Side-chain swaps in a minibinder against Glr2566

The target is the Glr2566 protein from Gloeobacterales, possibly just one domain of it: MVALRHQLRQAFGQLQDNAVGLERSITEPVTEGLNHLLASFYTLYHQYQKHHWVVEGTEFGQLHETFDDYAGETRGYAEDLGERIDGLGAVPVSRPARLQEMSCFQPEDDGVFDCRTMLVNDLGAEQSIIKLLRQQIAAAGSLGDYGTEHYLKEVLLKTEERAFHLAHYLADDSLVLDLDLPTNGSR

The starting binder, 69 residues long, is: GPSLEEILSLYSPSIAQYILSLLRKAENDDDDDDDGKFTRADRIFVTSMLRAARRQLEERQREEEEERR

Predicted starting complex, target first:
């Protein structure tokens, strides 16, 4: 038996009042959604950071910097979401096991994949987050949490921009076909 | 416990209709149309919204019972 003393002031899932006059009937669904977004951005942050570390090949210079930039952006959203969840009277999720449980997408397995696979996995994650963002924006607005609605619209715009950029990397615009494969044979 | 209709009455008609559309997607999960698939994001959204509304209705019932005493 470990004789440690600790004090639990607020359990995960427990909601406190807030300083900005939003009723718990509003902040309960809103902060639960924000925690799922927080978990998703932390999960994507880790995935981008790994891609930044391991990317190789002819596109290394550009992708190395892009993955680092996107890791920074997603970490920044996690910071902002954590601050708002706390401010609205909820507990931000942090434990790695709960981040995995609450993320809206399953991250890429550990290992080094080719650049195209990395980009496909990142785009898929961004698309999942975009869907959840739109759902949470609609809920926040309908419930009257206009501050959350506004912030998530800013995040959505940037998330869509990352998705556009990833899709452009994946565009099949090669001037030289791979002679070891049938023409468009992957289809 | 509260009915689905009571739960959805706590939300705007547009949100309630959207949740109902997602529940129909969940019933038809083998749809080959990618636009019609019930995703993890859909599950997160629906479960969180229904749970929050149910808790709110149950809390109102407890408060009404305490006020009668």

Every structure and effect described here comes from computational prediction, not measurement.

1. The variant with binder swaps Ile15 to Gln and Arg55 to Leu has sharply reduced predicted affinity. In the starting design, Ile15 in helix 2 rests against target Ala138 and Ser142, while Arg55 in helix 3 forms a salt bridge with target Glu28. The candidate cannot be placed reliably on the target, and either the lost hydrophobic side chain or the lost charge could be responsible. The starting design remains the incumbent.

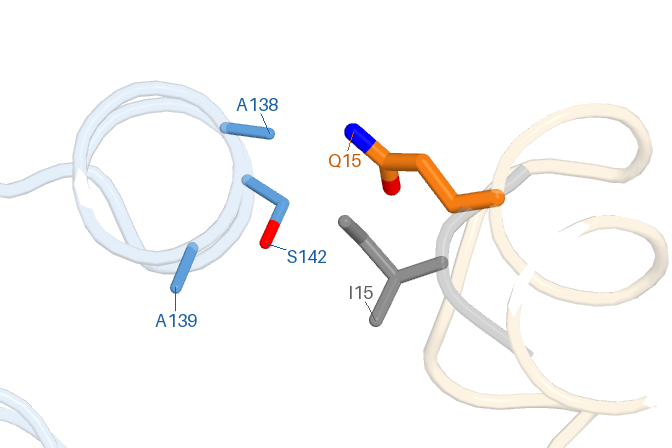
Ile15 to Gln, with the old side chain in gray, the new one in orange, and target Ala138, Ala139 and Ser142 in blue. The close-ups each come from a single predicted structure, whose polar contacts are dashed; a bond that most other predictions lack is treated as absent in the text.

2. Where Ala41 to Thr and Ser48 to Asn are made, predicted affinity is roughly preserved. These helix 3 positions keep their target partners: Lys131 and Leu132 for position 41, Glu32 for position 48. Both seem to have room for a slightly larger polar group, although binder Arg51 loses its salt bridge to target Glu32. Neither swap is kept.

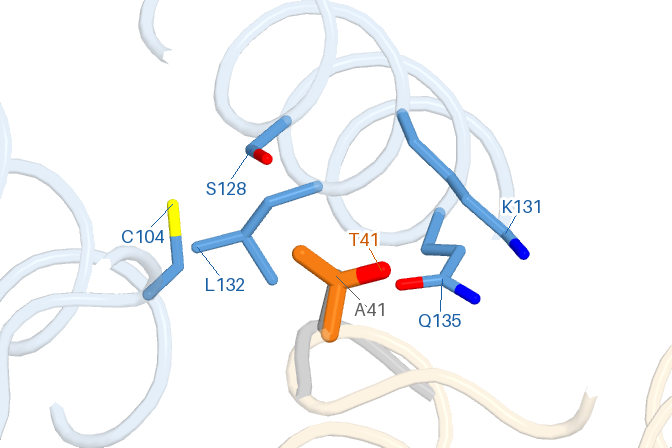
Ala41 to Thr, with target Cys104, Ser128, Lys131, Leu132 and Gln135.

3. The way I read the prediction, Glu27 to Ala is a non-event for binding. This helix 2 position makes no lasting target contact with either side chain. Elsewhere, binder Arg40 picks up target Phe105 and binder Gln56 hydrogen-bonds to the backbone of target Ser25, without evident benefit. The incumbent stays.

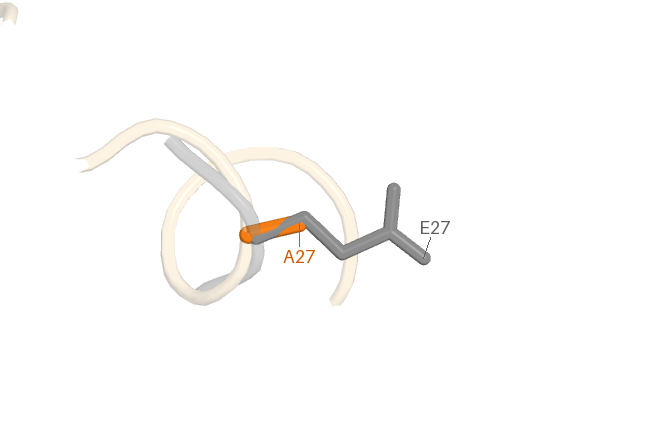
Glu27 to Ala, with no target residue near enough to draw.

4. The variant carrying Tyr18 to Leu and Arg40 to His is expected to lose much of its affinity, and is dropped. Binder Tyr18 lies against target Gln135 and hydrogen-bonds to it. Binder Arg40 hydrogen-bonds to the target backbone at Glu101 and Ser103 and leans on Cys104. No dependable complex emerges for the candidate. Leucine has no hydroxyl and histidine lacks arginine's reach, so either could explain the loss.

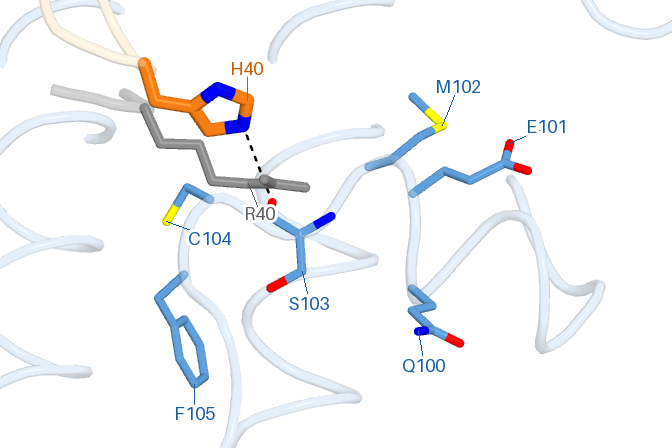
Arg40 to His, with the target stretch from Gln100 through Phe105.

5. Consider Arg51 to Glu, which leaves modelled binding about where it was. The binder's arginine forms a salt bridge with target Glu32, whereas the glutamate finds no stable partner. Since even a charge reversal is tolerated, I infer that this bridge contributes little. The incumbent keeps Arg51.

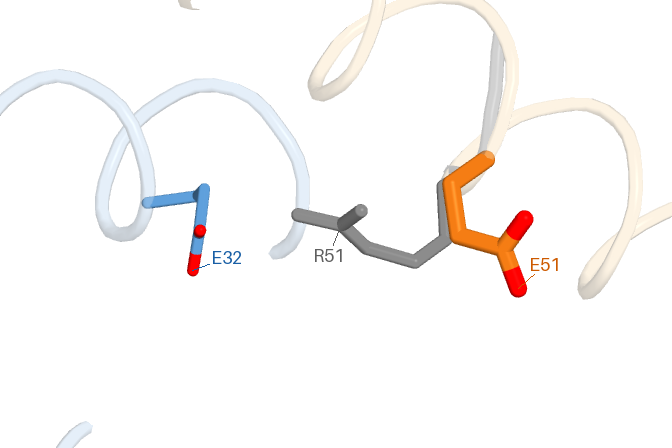
Arg51 to Glu, with target Glu32.

6. For the binder in complex with the target, Ile44 to Asn is predicted to be a strongly affinity-reducing change. Ile44 extends from helix 3 onto target His36 and Cys104, and with asparagine the binding arrangement becomes uncertain. The side chains are broadly similar in size, so the likely problem is burying a polar amide where a hydrophobic group fits. Ile44 stays.

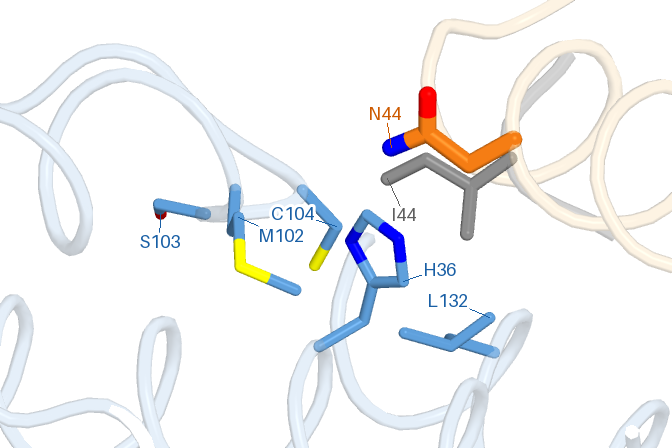
Ile44 to Asn, overlaid on the earlier design's pose, with target His36, Met102, Ser103, Cys104 and Leu132.

7. When Ile15 to Ser is made, computed affinity falls steeply. Serine is too small and polar to reproduce isoleucine's fit against target Ala138 and Ser142, which probably explains why the candidate has no well-defined placement. This isolates binder position 15 as important and suggests that the earlier glutamine could have been damaging by itself. The swap is discarded.

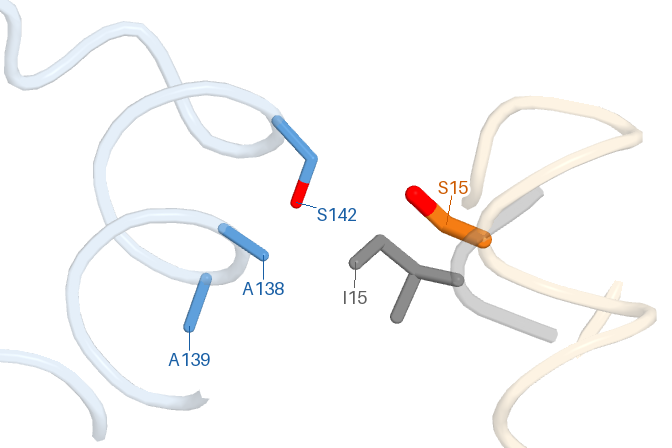
Ile15 to Ser, with target Ala138, Ala139 and Ser142.

8. As I see it, Tyr18 to Ala with Gln56 to Glu is a large loss for predicted binding. Alanine removes the ring and hydroxyl that meet target Gln135, while glutamate adds a charge where binder Gln56 touches target Ser25. The new complex is too uncertain to interpret. Both candidates lacking Tyr18 fare badly, which casts suspicion on that position, but each carries a second swap. The incumbent holds.

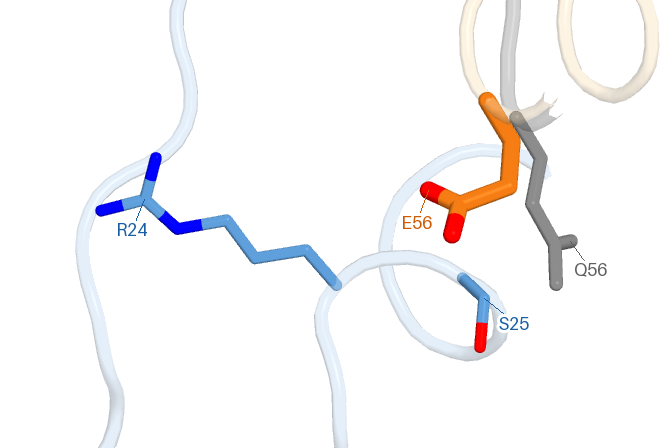
Gln56 to Glu, with target Arg24 and Ser25.

9. The variant with Ile7 to Met and Phe38 to Tyr is predicted to gain affinity. Binder position 7 is in helix 1 and position 38 is in a loop, and neither consistently touches the target before or after. Binder Gln56 gains a hydrogen bond to the backbone of target Ser25, but that also appears in candidate 3 without benefit, so the contacts don't explain the gain. Both swaps go forward in the new incumbent.

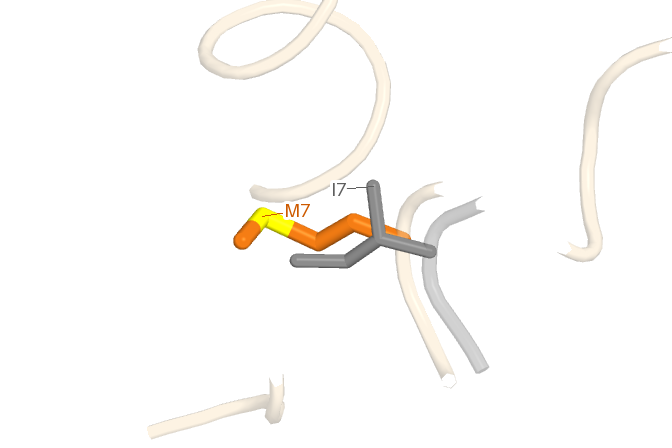
Ile7 to Met, with no target residue close enough to show.

10. Take Leu22 to Glu with Arg51 to Leu, a pairing that greatly worsens modelled binding. In the incumbent, Leu22 in helix 2 only grazes target Gln135, and Arg51 pairs with target Glu32. The candidate yields no trustworthy complex and is set aside. Since position 51 tolerates glutamate in candidate 5, I suspect the new charge at 22, perhaps through disturbing the binder's own fold, but neither swap is tested alone.

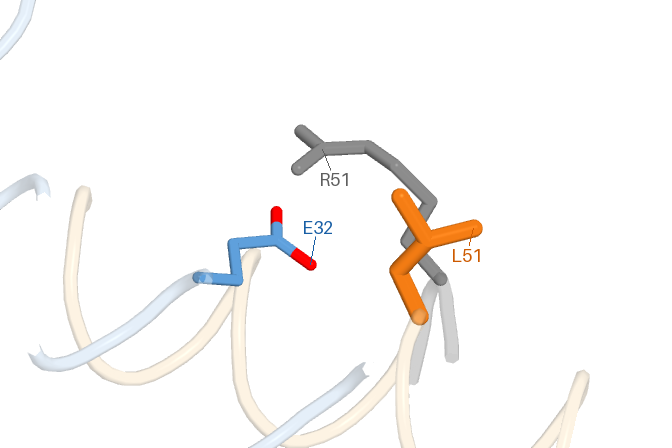
Arg51 to Leu, with target Glu32.

11. In the modelled complex, Gln56 to Val is an affinity-enhancing change. Valine gives up the hydrogen bond to the backbone of target Ser25, but still sits against that residue and now meets target Glu28. Packing also spreads elsewhere: binder Tyr11, Ile44 and Phe45 reach target Pro29, Leu132 and Gln136, respectively. A compact nonpolar group may let helix 3 seat more closely. This candidate becomes the incumbent.

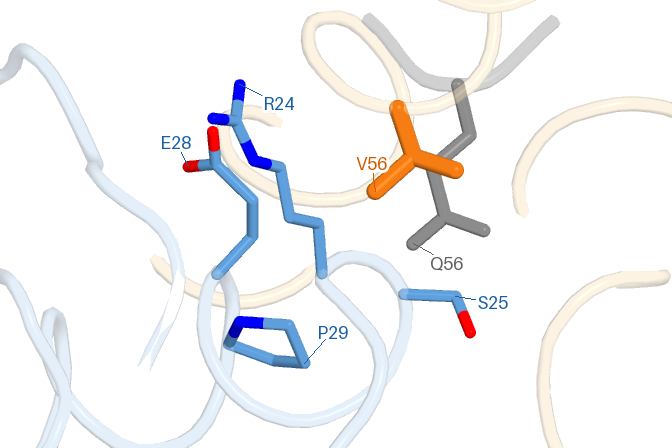
Gln56 to Val, with target Arg24, Ser25, Glu28 and Pro29.

12. With Lys37 to Ile and Glu63 to Arg in place, predicted affinity holds about level. The binder's loop residue Lys37 only brushes target Lys131, and isoleucine makes no persistent contact. In helix 3, Glu63 has no regular partner, while Arg63 comes near target Arg24. Trading one encounter between positive charges for another may amount to little. Neither swap is adopted.

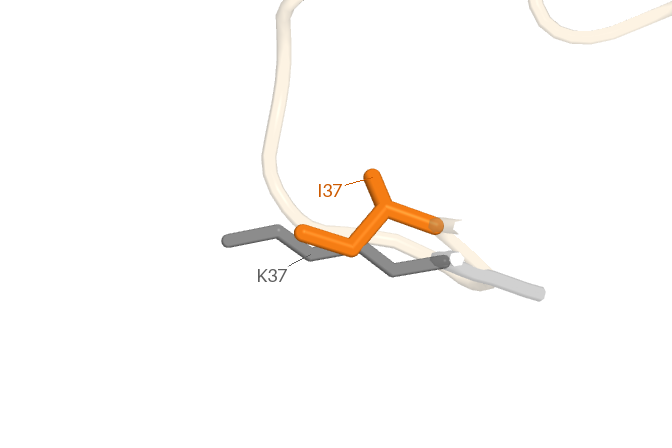
Lys37 to Ile, with no target residue within drawing range.

13. By my reading, Gln17 to Ala makes no real difference to computed binding. Neither side chain engages the target from this spot in helix 2, and alanine suits helices, so there is probably little to lose. The incumbent is unchanged.

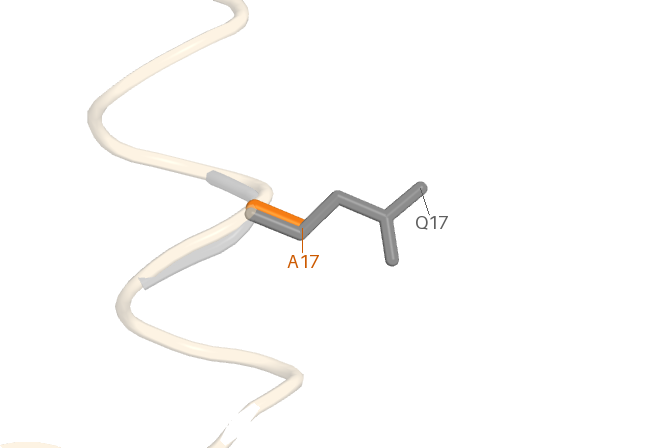
Gln17 to Ala, with no target residue near enough to include.

14. The variant combining Ser14 to Glu and Asp32 to Gly is expected to keep roughly the incumbent's affinity. Binder positions 14, in helix 2, and 32, in a loop, lack sustained target contacts in both designs. Evidently, being next to the sensitive Ile15 in sequence need not make a position sensitive. These swaps are not carried forward.

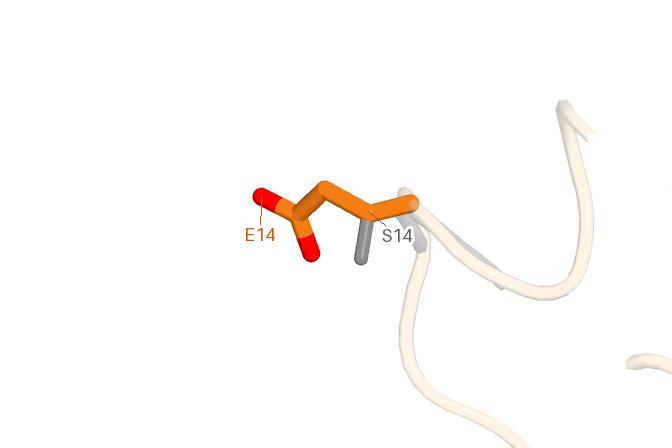
Ser14 to Glu, with no target residue close enough to appear.

15. Consider Tyr11 to Asn with Asp42 to Ala, which together weaken predicted binding severely. The binder's loop residue Tyr11 lies across target Pro29 and Leu143, while Asp42 forms a salt bridge with target Lys131 and a hydrogen bond with target Gln135. The candidate has no convincing bound position and is dropped. The cause could be the lost aromatic packing, the lost polar contacts or both.

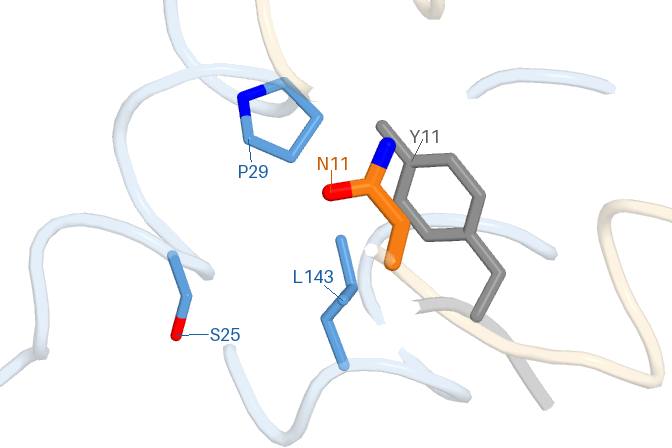
Tyr11 to Asn, overlaid on the earlier design's pose, with target Ser25, Pro29 and Leu143.

The best design overall is candidate 11, carrying Ile7 to Met, Phe38 to Tyr and Gln56 to Val. Its interface is confidently modelled, and it is predicted to bind far better than the start: GPSLEEMLSLYSPSIAQYILSLLRKAENDDDDDDDGKYTRADRIFVTSMLRAARRVLEERQREEEEERR

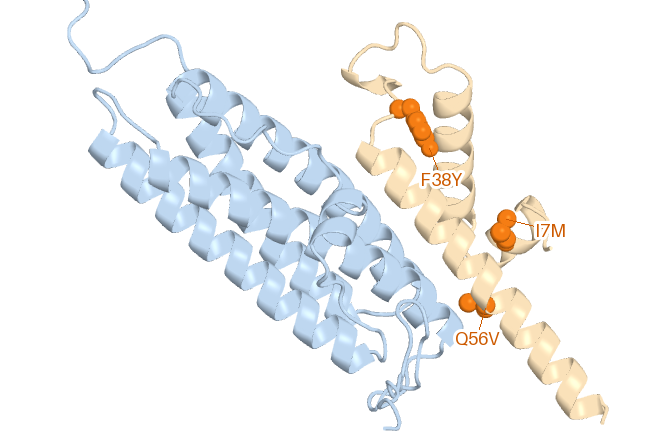
The final complex, with the target in pale blue, the binder in pale orange and side chains that differ from the start as orange spheres.

So what does this target want? The predictions most clearly favor hydrophobic side chains at binder positions 15 and 44, with Ile15 on target Ala138 and Ser142, and Ile44 on target His36, Cys104 and Leu132. At position 56 they prefer compact valine to glutamine, against target Ser25 and Glu28. Met7 and Tyr38 are favored as a pair, for unclear reasons.

On the weaker evidence of paired swaps, they also favor keeping the binder's aromatic Tyr11 and Tyr18, nonpolar Leu22, long Arg40 reaching the target backbone, and charged Asp42 and Arg55 opposite target Lys131 and Glu28. Binder positions 14, 17, 27, 32, 37, 41, 48 and 63 accept the swaps tried without predicted gain, and the Arg51 salt bridge looks dispensable. Above all, avoid polar replacements at 15 and 44, and be wary of a charge at 22.